The target is the cytochrome b6-f complex iron-sulfur subunit.

Target sequence: MSESAAQEIPMSRRQLLSFVTGGAIAATTAATLYPVVLYFLPPSTAGGGEGVAAKDKEGKDISVSKLLAAATPGEPVLTLGLDVNGGDATYIVINDQKEIANFGINAVCTHLGCVVPWDNGAKQFKCPCHGSVYNADGGLERGPAPQPLALVKATVSDDKVLIAPWTEQDFRCTDLWCNKDPYWVK

Starting nanobody (numbered sequentially, as is the target): QVQLVESGGGLVQAGGSLRLSCAASGFTAPIVSTWWYRQAPGKEREWVAAINYDGTKTWYADSVKGRFTISRDNAKNTVYLQMNSLKPEDTAVYYCNVITKDSNLQVNEYWGQGTQVTVSA

This is the structural model for those sequences.
Amino acid sequence: MSESAAQEIPMSRRQLLSFVTGGAIAATTAATLYPVVLYFLPPSTAGGGEGVAAKDKEGKDISVSKLLAAATPGEPVLTLGLDVNGGDATYIVINDQKEIANFGINAVCTHLGCVVPWDNGAKQFKCPCHGSVYNADGGLERGPAPQPLALVKATVSDDKVLIAPWTEQDFRCTDLWCNKDPYWVK
Amino acid sequence: QVQLVESGGGLVQAGGSLRLSCAASGFTAPIVSTWWYRQAPGKEREWVAAINYDGTKTWYADSVKGRFTISRDNAKNTVYLQMNSLKPEDTAVYYCNVITKDSNLQVNEYWGQGTQVTVSA
């Protein structure tokens, strides 16, 4: 063994081992502590919260007063996807007096994921991709989609529409779909 | 003020019948549908049957179709579940659920307290 000839390192072996050992300890401590800290931190969504403000296409909170001023009576208003709804675009539902429903409708077709436009003449959501049709509450009227459009909770607060997960029972029945637990609840 | 009161539960032998009632009172918003659910011990609540506001449409879970009949008496504001050919697997607490929807598109859900149905082998 001729290890002595390879031993001329600019720093001492003790210093080098200390740096390597200290670095390994620091990295290991950070790696083990990080997930532990995250585990014990309250979830940022502790208890589900009040929901997330609906956003316009510029990503800004929708003003209820401005939204209703521009809205056509009885015509739902499409909003951008929110994390609470898996990023799916969502309709804010309004009546003929421009009052906002306490439910919103996920705009993503349950067949293969097209965004379903509202047909104001027919008072239906008609998917252009494969011909699925949904009623004004998002209930399934015609396949090939297998399920109604998903629901969200909608709450008007402080000139905003707060969108939260719908976790109650589905209230819609059609000839093609009646009454199952909300299929979108994880 | 708003009340849903289930009644008619009890102990019955397999093959027997029971009639459950759901009496609704104190509602100011229109009832659009009434639903029956059941929950057996250690199981998730499951849907059983539904009826719309005027009784012209009814829906049933496959597990009860042909054995259970939902009906309503609007004069009494009461919905019934006639349960025939009962099986031990029908043993559960049966809950009435009422959905209202007002002209402002506010949908609300109300639950009764439940009534126990026990079917002995």

All structures and binding changes described here are computational predictions, not experimental observations.

## Round 1: N104H

Asn104, in the binder's CDR3, rested against target Glu99. With histidine there, the modelled interface improved, and the edit was kept. His104 held that contact and added a hydrogen bond to Glu99, which probably outweighed the loss of binder Trp59's bond to the backbone of target Thr174.

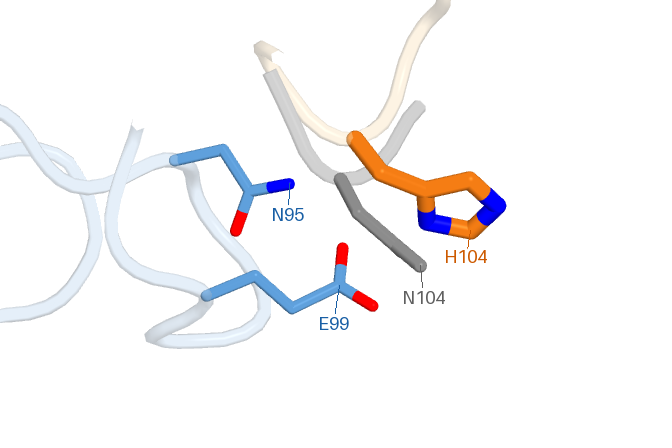
N104H beside target Asn95 and Glu99, with the old side chain gray, the new one orange and target residues blue. Throughout, dashed lines are the polar contacts of just the one model drawn; only those that persist from model to model count as bonds in the text.

## Round 2: W59D, K101N, V107A

Trp59 in CDR2 lay on target Cys173 and Cys178. In CDR3, Lys101 formed a salt bridge with target Asp137, and Val107 sat against target Phe103, Trp166 and Phe171. The modelled interface deteriorated, and the edits were dropped. The binder shifted, losing the salt bridge and much of that hydrophobic packing; either loss could have mattered.

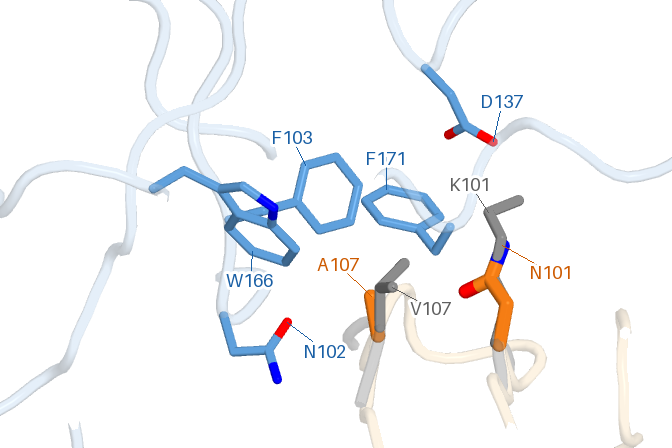
V107A and K101N near target Phe103, Asp137 and Phe171, with the old binder overlaid on the new pose.

## Round 3: A50D, S103R, L105Y

Binder Ala50 had no stable partner, Ser103 bonded through its backbone to target Asn95, and Leu105 nestled among target Val93, Ile94, Asn95 and Ala101. The modelled interface deteriorated sharply, so nothing was kept. Tyr105 traded target Ile94 for Phe103, Arg103 retained the backbone bond, and Asp50 only grazed target Asn179. Unpaired new charges may have been costly, though no edit was isolated.

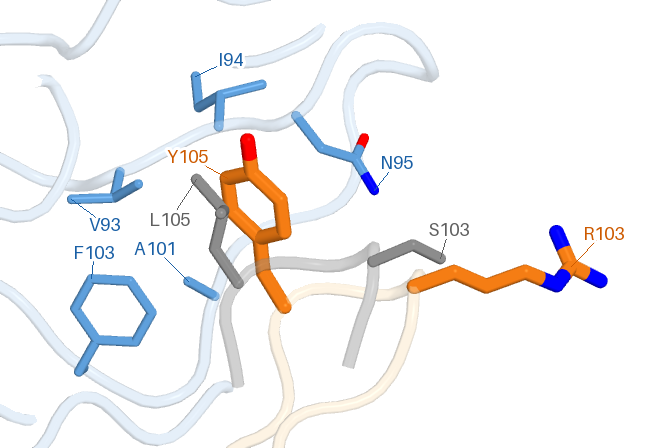
L105Y and S103R near target Ile94, Asn95 and Phe103, with the old binder overlaid on the new pose.

## Round 4: L105H

Besides filling that site, binder Leu105 paired backbone to backbone with target Asn102. Histidine alone made the modelled interface deteriorate markedly, and leucine stayed. His105 preserved the pairing but lost target Ile94, suggesting that a small polar ring suits this partly hydrophobic site poorly.

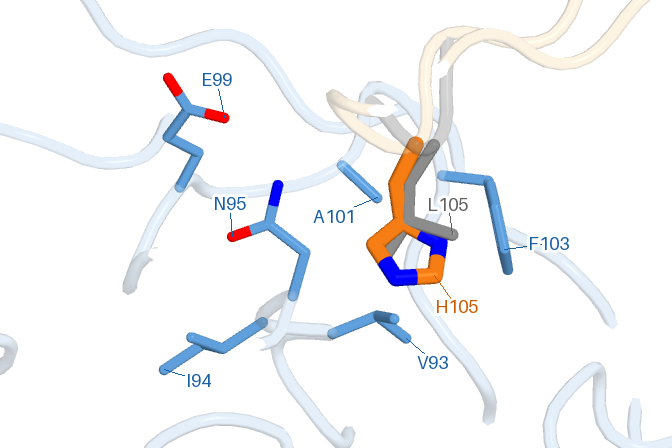
L105H among target Val93, Ile94, Asn95 and Ala101.

## Round 5: V32N, A50G, V107T

Val32 in CDR1 brushed target Phe171, binder Ala50 was unengaged, and Val107 met the target's aromatic cluster of Phe103, Trp166 and Phe171. The modelled interface deteriorated severely, and the edits were discarded. No reliable pose emerged, so contacts cannot explain the result, although a hydroxyl against those rings is a plausible liability.

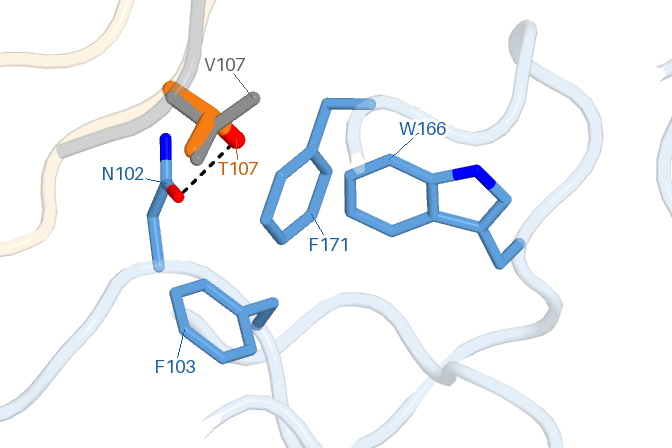
V107T with target Phe103, Trp166 and Phe171.

## Round 6: A50S, I99Q, L105Y

Binder Ile99, which touched target Gln169 and Phe171, was replaced along with the unengaged Ala50 and with Leu105, beside target Ile94. The modelled interface was essentially unchanged, and the best design so far stood. Ser50 and Gln99 bonded to the target backbone at Cys178 and Gln169, respectively, while Tyr105 kept leucine's contacts and added target Phe103. Tyrosine could thus be accommodated in this company, perhaps with gains and costs cancelling.

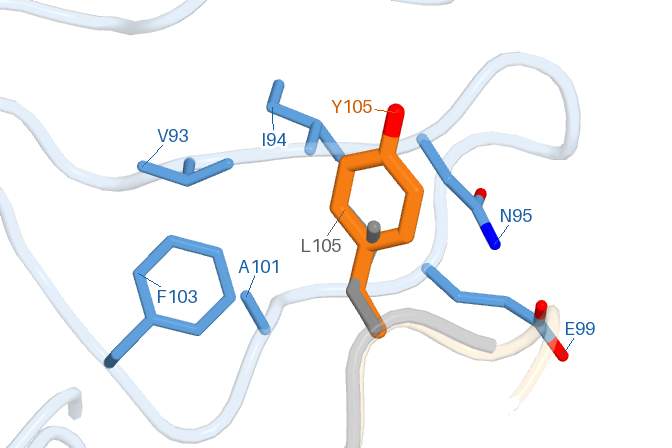
L105Y among target Val93, Ile94, Ala101 and Phe103.

## Round 7: A50Y, W59Y, L105Y

Tyrosines replaced the binder's unengaged Ala50, Trp59 on target Cys173 and Cys178, and Leu105 by target Ile94. The modelled interface deteriorated, and none was retained. Tyr50 and Tyr59 bonded to the target backbone at Cys173 and Thr174, but Tyr59 left the cysteines and Tyr105 lost Ile94. The new bonds apparently did not repay the lost packing.

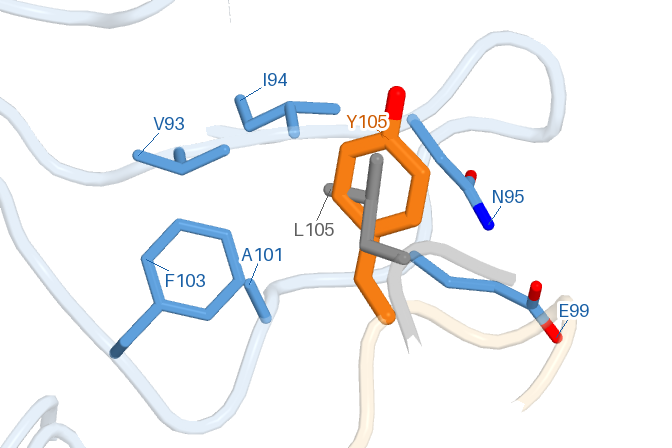
L105Y with target Ile94, Asn95, Ala101 and Phe103.

## Round 8: Q106S

Binder Gln106 hydrogen-bonded to the backbone of target Ile100 and leaned on target Asn102. Shortening it caused a large deterioration in the modelled interface, so glutamine stayed. Serine lost the bond and scarcely reached Asn102, while neighbouring Leu105 came away from target Val93 and Ile94. Glutamine's reach probably braced this stretch of CDR3.

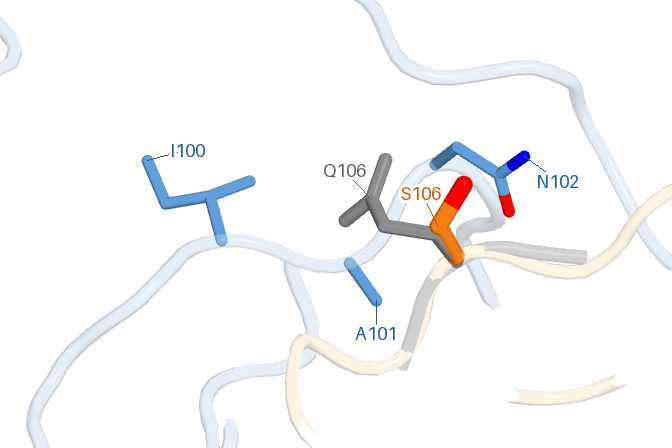
Q106S beside target Ile100, Ala101 and Asn102.

## Round 9: W35L, K57N, L105M

Trp35 in CDR1 covered target Gln169, Cys173 and Cys178. Binder Lys57 skimmed target Asp175, and Leu105 adjoined target Val93 and Ile94. The modelled interface deteriorated, and the set was dropped. Leu35 only grazed Gln169, Asn57 remained peripheral, and Met105 exchanged Val93 and Ile94 for target Phe103. Losing the broad indole surface was a likely contributor.

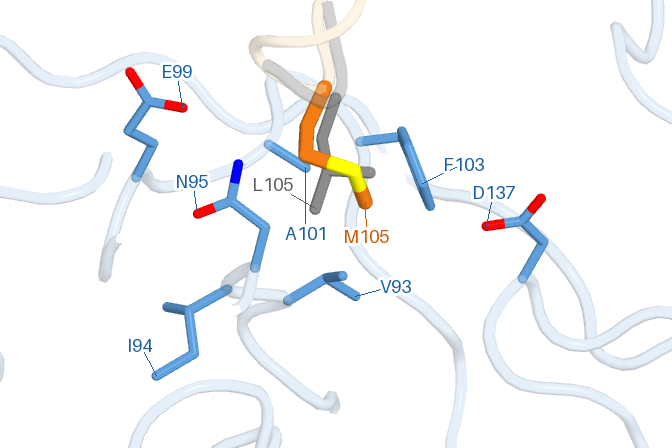
L105M among target Val93, Ile94, Ala101 and Phe103.

## Round 10: K101R, H104K, V107I

Binder Lys101 paired with target Asp137 and touched target Phe103 and Phe171, His104 bonded to target Glu99, and Val107 met the aromatic cluster. The modelled interface improved, and all three edits were carried forward. Arg101 kept the salt bridge but not the packing, Lys104 touched Glu99 without a hydrogen bond, and Ile107 retained valine's partners. The contacts show no obvious gain, though isoleucine may have filled the space better and lysine may have complemented Glu99's charge.

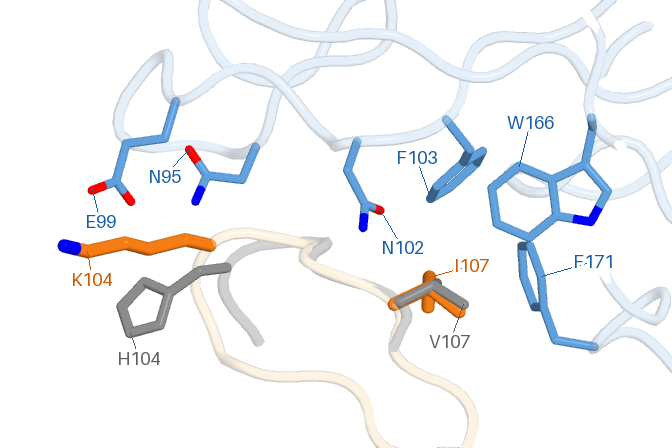
V107I and H104K with target Glu99, Phe103, Trp166 and Phe171.

## Round 11: S33R

Ser33 in CDR1 made only glancing contact with target Phe171. With arginine, the modelled interface deteriorated, and serine remained. Arg33 bonded to the backbone of target Cys173, but binder Trp59 lost its packing on that residue, which suggests an unfavourable trade.

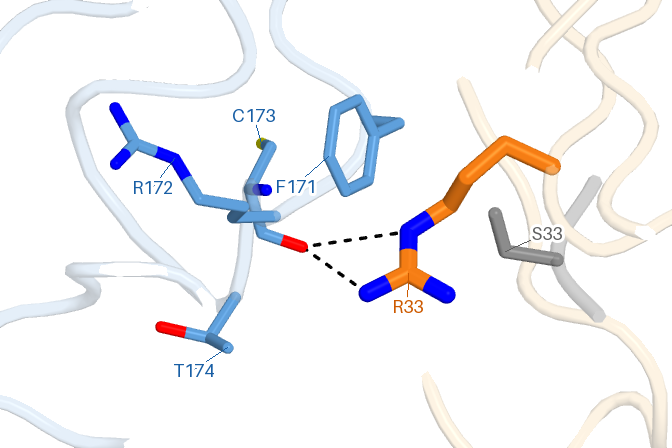
S33R near target Phe171, Arg172, Cys173 and Thr174.

## Round 12: K104N, Q106N, I107V

Binder Lys104, on target Glu99, and Ile107, on the aromatic cluster, reverted to their starting residues, while Gln106, bonded to target Ile100, was shortened. The modelled interface deteriorated greatly, and the edits were rejected. Asn106 bonded to the backbone of target Asn102 instead, and binder Leu105 lost its backbone pairing there. Asn104 hardly met the target, and Val107 lost target Trp166. As with serine, a shorter residue at 106 seemed to unsettle the loop, though the reversions may also have cost something.

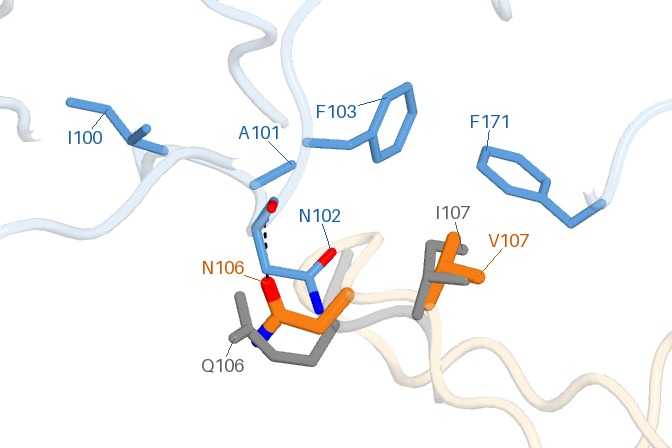
I107V and Q106N near target Ile100, Asn102 and Phe171, with the old binder overlaid on the new pose.

## Round 13: V32W, I99V, E109Q

Binder Val32 now had no consistent contact, Ile99 lay on target Phe171, and Glu109 rested against target Gln169. Together the edits improved the modelled interface and joined the best design so far. Trp32 brushed Phe171, Val99 stayed against it, and Gln109 bonded to the backbone of Gln169. An amide can donate a hydrogen bond where a carboxylate cannot, a plausible source of the gain, although the edits were not separated.

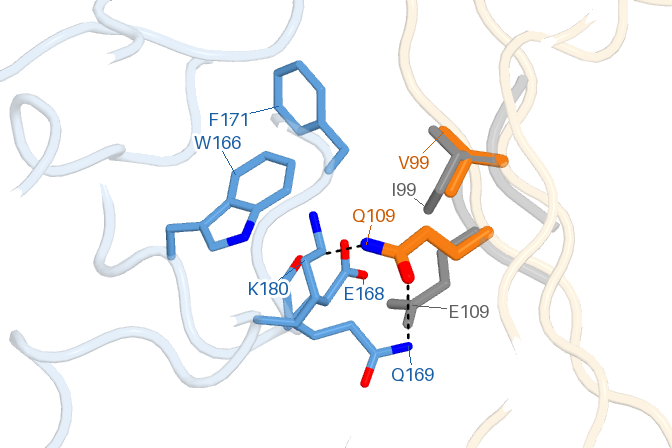
E109Q and I99V with target Glu168, Gln169 and Phe171.

## Round 14: S103P

Binder Ser103 engaged target Asn95 through its backbone. The modelled interface held about steady with proline, which was not adopted. The bond survived, suggesting that it relied on the binder's carbonyl rather than on anything particular to serine.

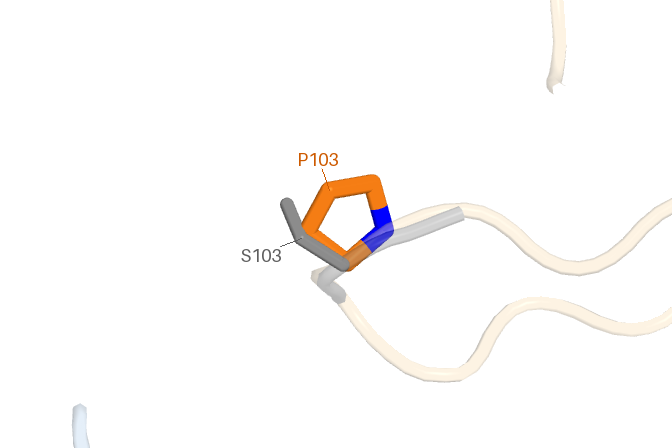
S103P, with no target residue near enough to be drawn.

## Round 15: V99L

Binder Val99 sat against target Phe171. On its replacement by leucine, the modelled interface deteriorated sharply, so valine stayed. Leu99 still touched Phe171, but binder Trp35 lost target Phe171, Cys173 and Cys178 and met Gln169 instead. Since isoleucine and glutamine had been accommodated earlier, leucine's shape, more than its size, probably disturbed the tryptophan.

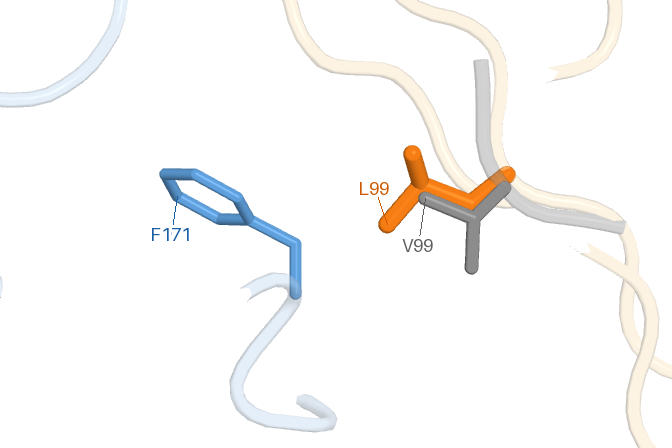
V99L beside target Phe171, with the old binder overlaid on the new pose.

## Round 16: W32G, N97H, R101Y

Binder Trp32 lightly touched target Phe171, Asn97 had no regular partner, and Arg101 paired with target Asp137. A severe deterioration of the modelled interface followed, and nothing was kept. The binder could not be placed with confidence, leaving the cause uncertain, although tyrosine cannot form that salt bridge.

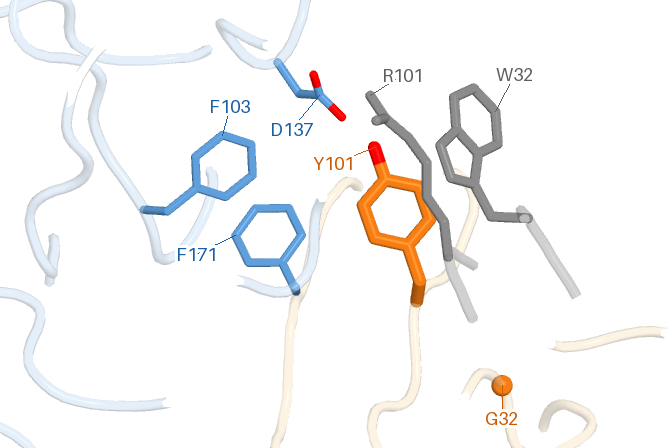
R101Y and W32G with target Phe103, Asp137 and Phe171.

## Round 17: V99P, S103D, Q109V

Binder Val99 touched target Phe171, while Ser103 and Gln109 bonded to target Asn95 and Gln169, respectively. The modelled interface deteriorated substantially, and the edits were dropped. Pro99 and Asp103 kept the old contacts, but Val109 lost its bond and met target Glu168. The pose shifted, taking framework Tyr37 and Trp111 off Gln169 and binder Trp35 off target Cys178. Proline may have distorted the base of CDR3, compounding the lost bond.

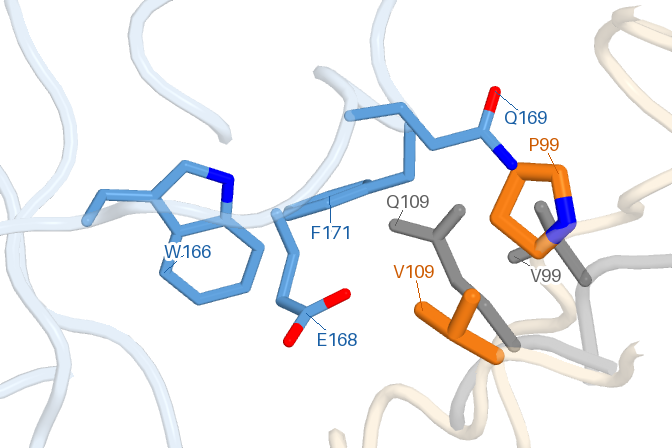
Q109V and V99P near target Glu168, Gln169 and Phe171.

## What the target wants

The best design came from round 13 and carried V32W, I99V, K101R, N104K, V107I and E109Q. Its modelled interface was greatly improved over the start and was predicted with confidence.

Final sequence: QVQLVESGGGLVQAGGSLRLSCAASGFTAPIWSTWWYRQAPGKEREWVAAINYDGTKTWYADSVKGRFTISRDNAKNTVYLQMNSLKPEDTAVYYCNVVTRDSKLQINQYWGQGTQVTVSA

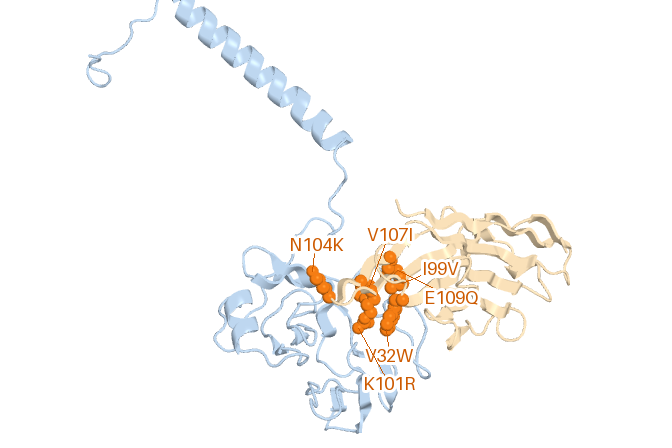
The whole final complex, with the target pale blue, the binder pale orange and side chains that differ from the start as orange spheres.

The predictions favor a CDR3 whose backbone bonds to target Asn95 and Asn102. Along that loop, they favor leucine at 105, glutamine at 106 to reach target Ile100, and a hydrophobic residue such as isoleucine at 107 against target Phe103, Trp166 and Phe171. They also favor a positive charge at 101 facing target Asp137, histidine or lysine at 104 beside target Glu99, compact valine at 99, and an amide at 109 for the backbone of target Gln169. Several of these preferences rest on combined edits.

Outside CDR3, binder Trp35, Trp47 and Trp59 supply broad aromatic cover around target Cys173 and Cys178, while framework Tyr37 and Trp111 lie against target Gln169. The predictions argue against shortening binder residue 106, placing histidine at 105, leucine at 99 or arginine at 33, and giving up tryptophan packing for an extra hydrogen bond.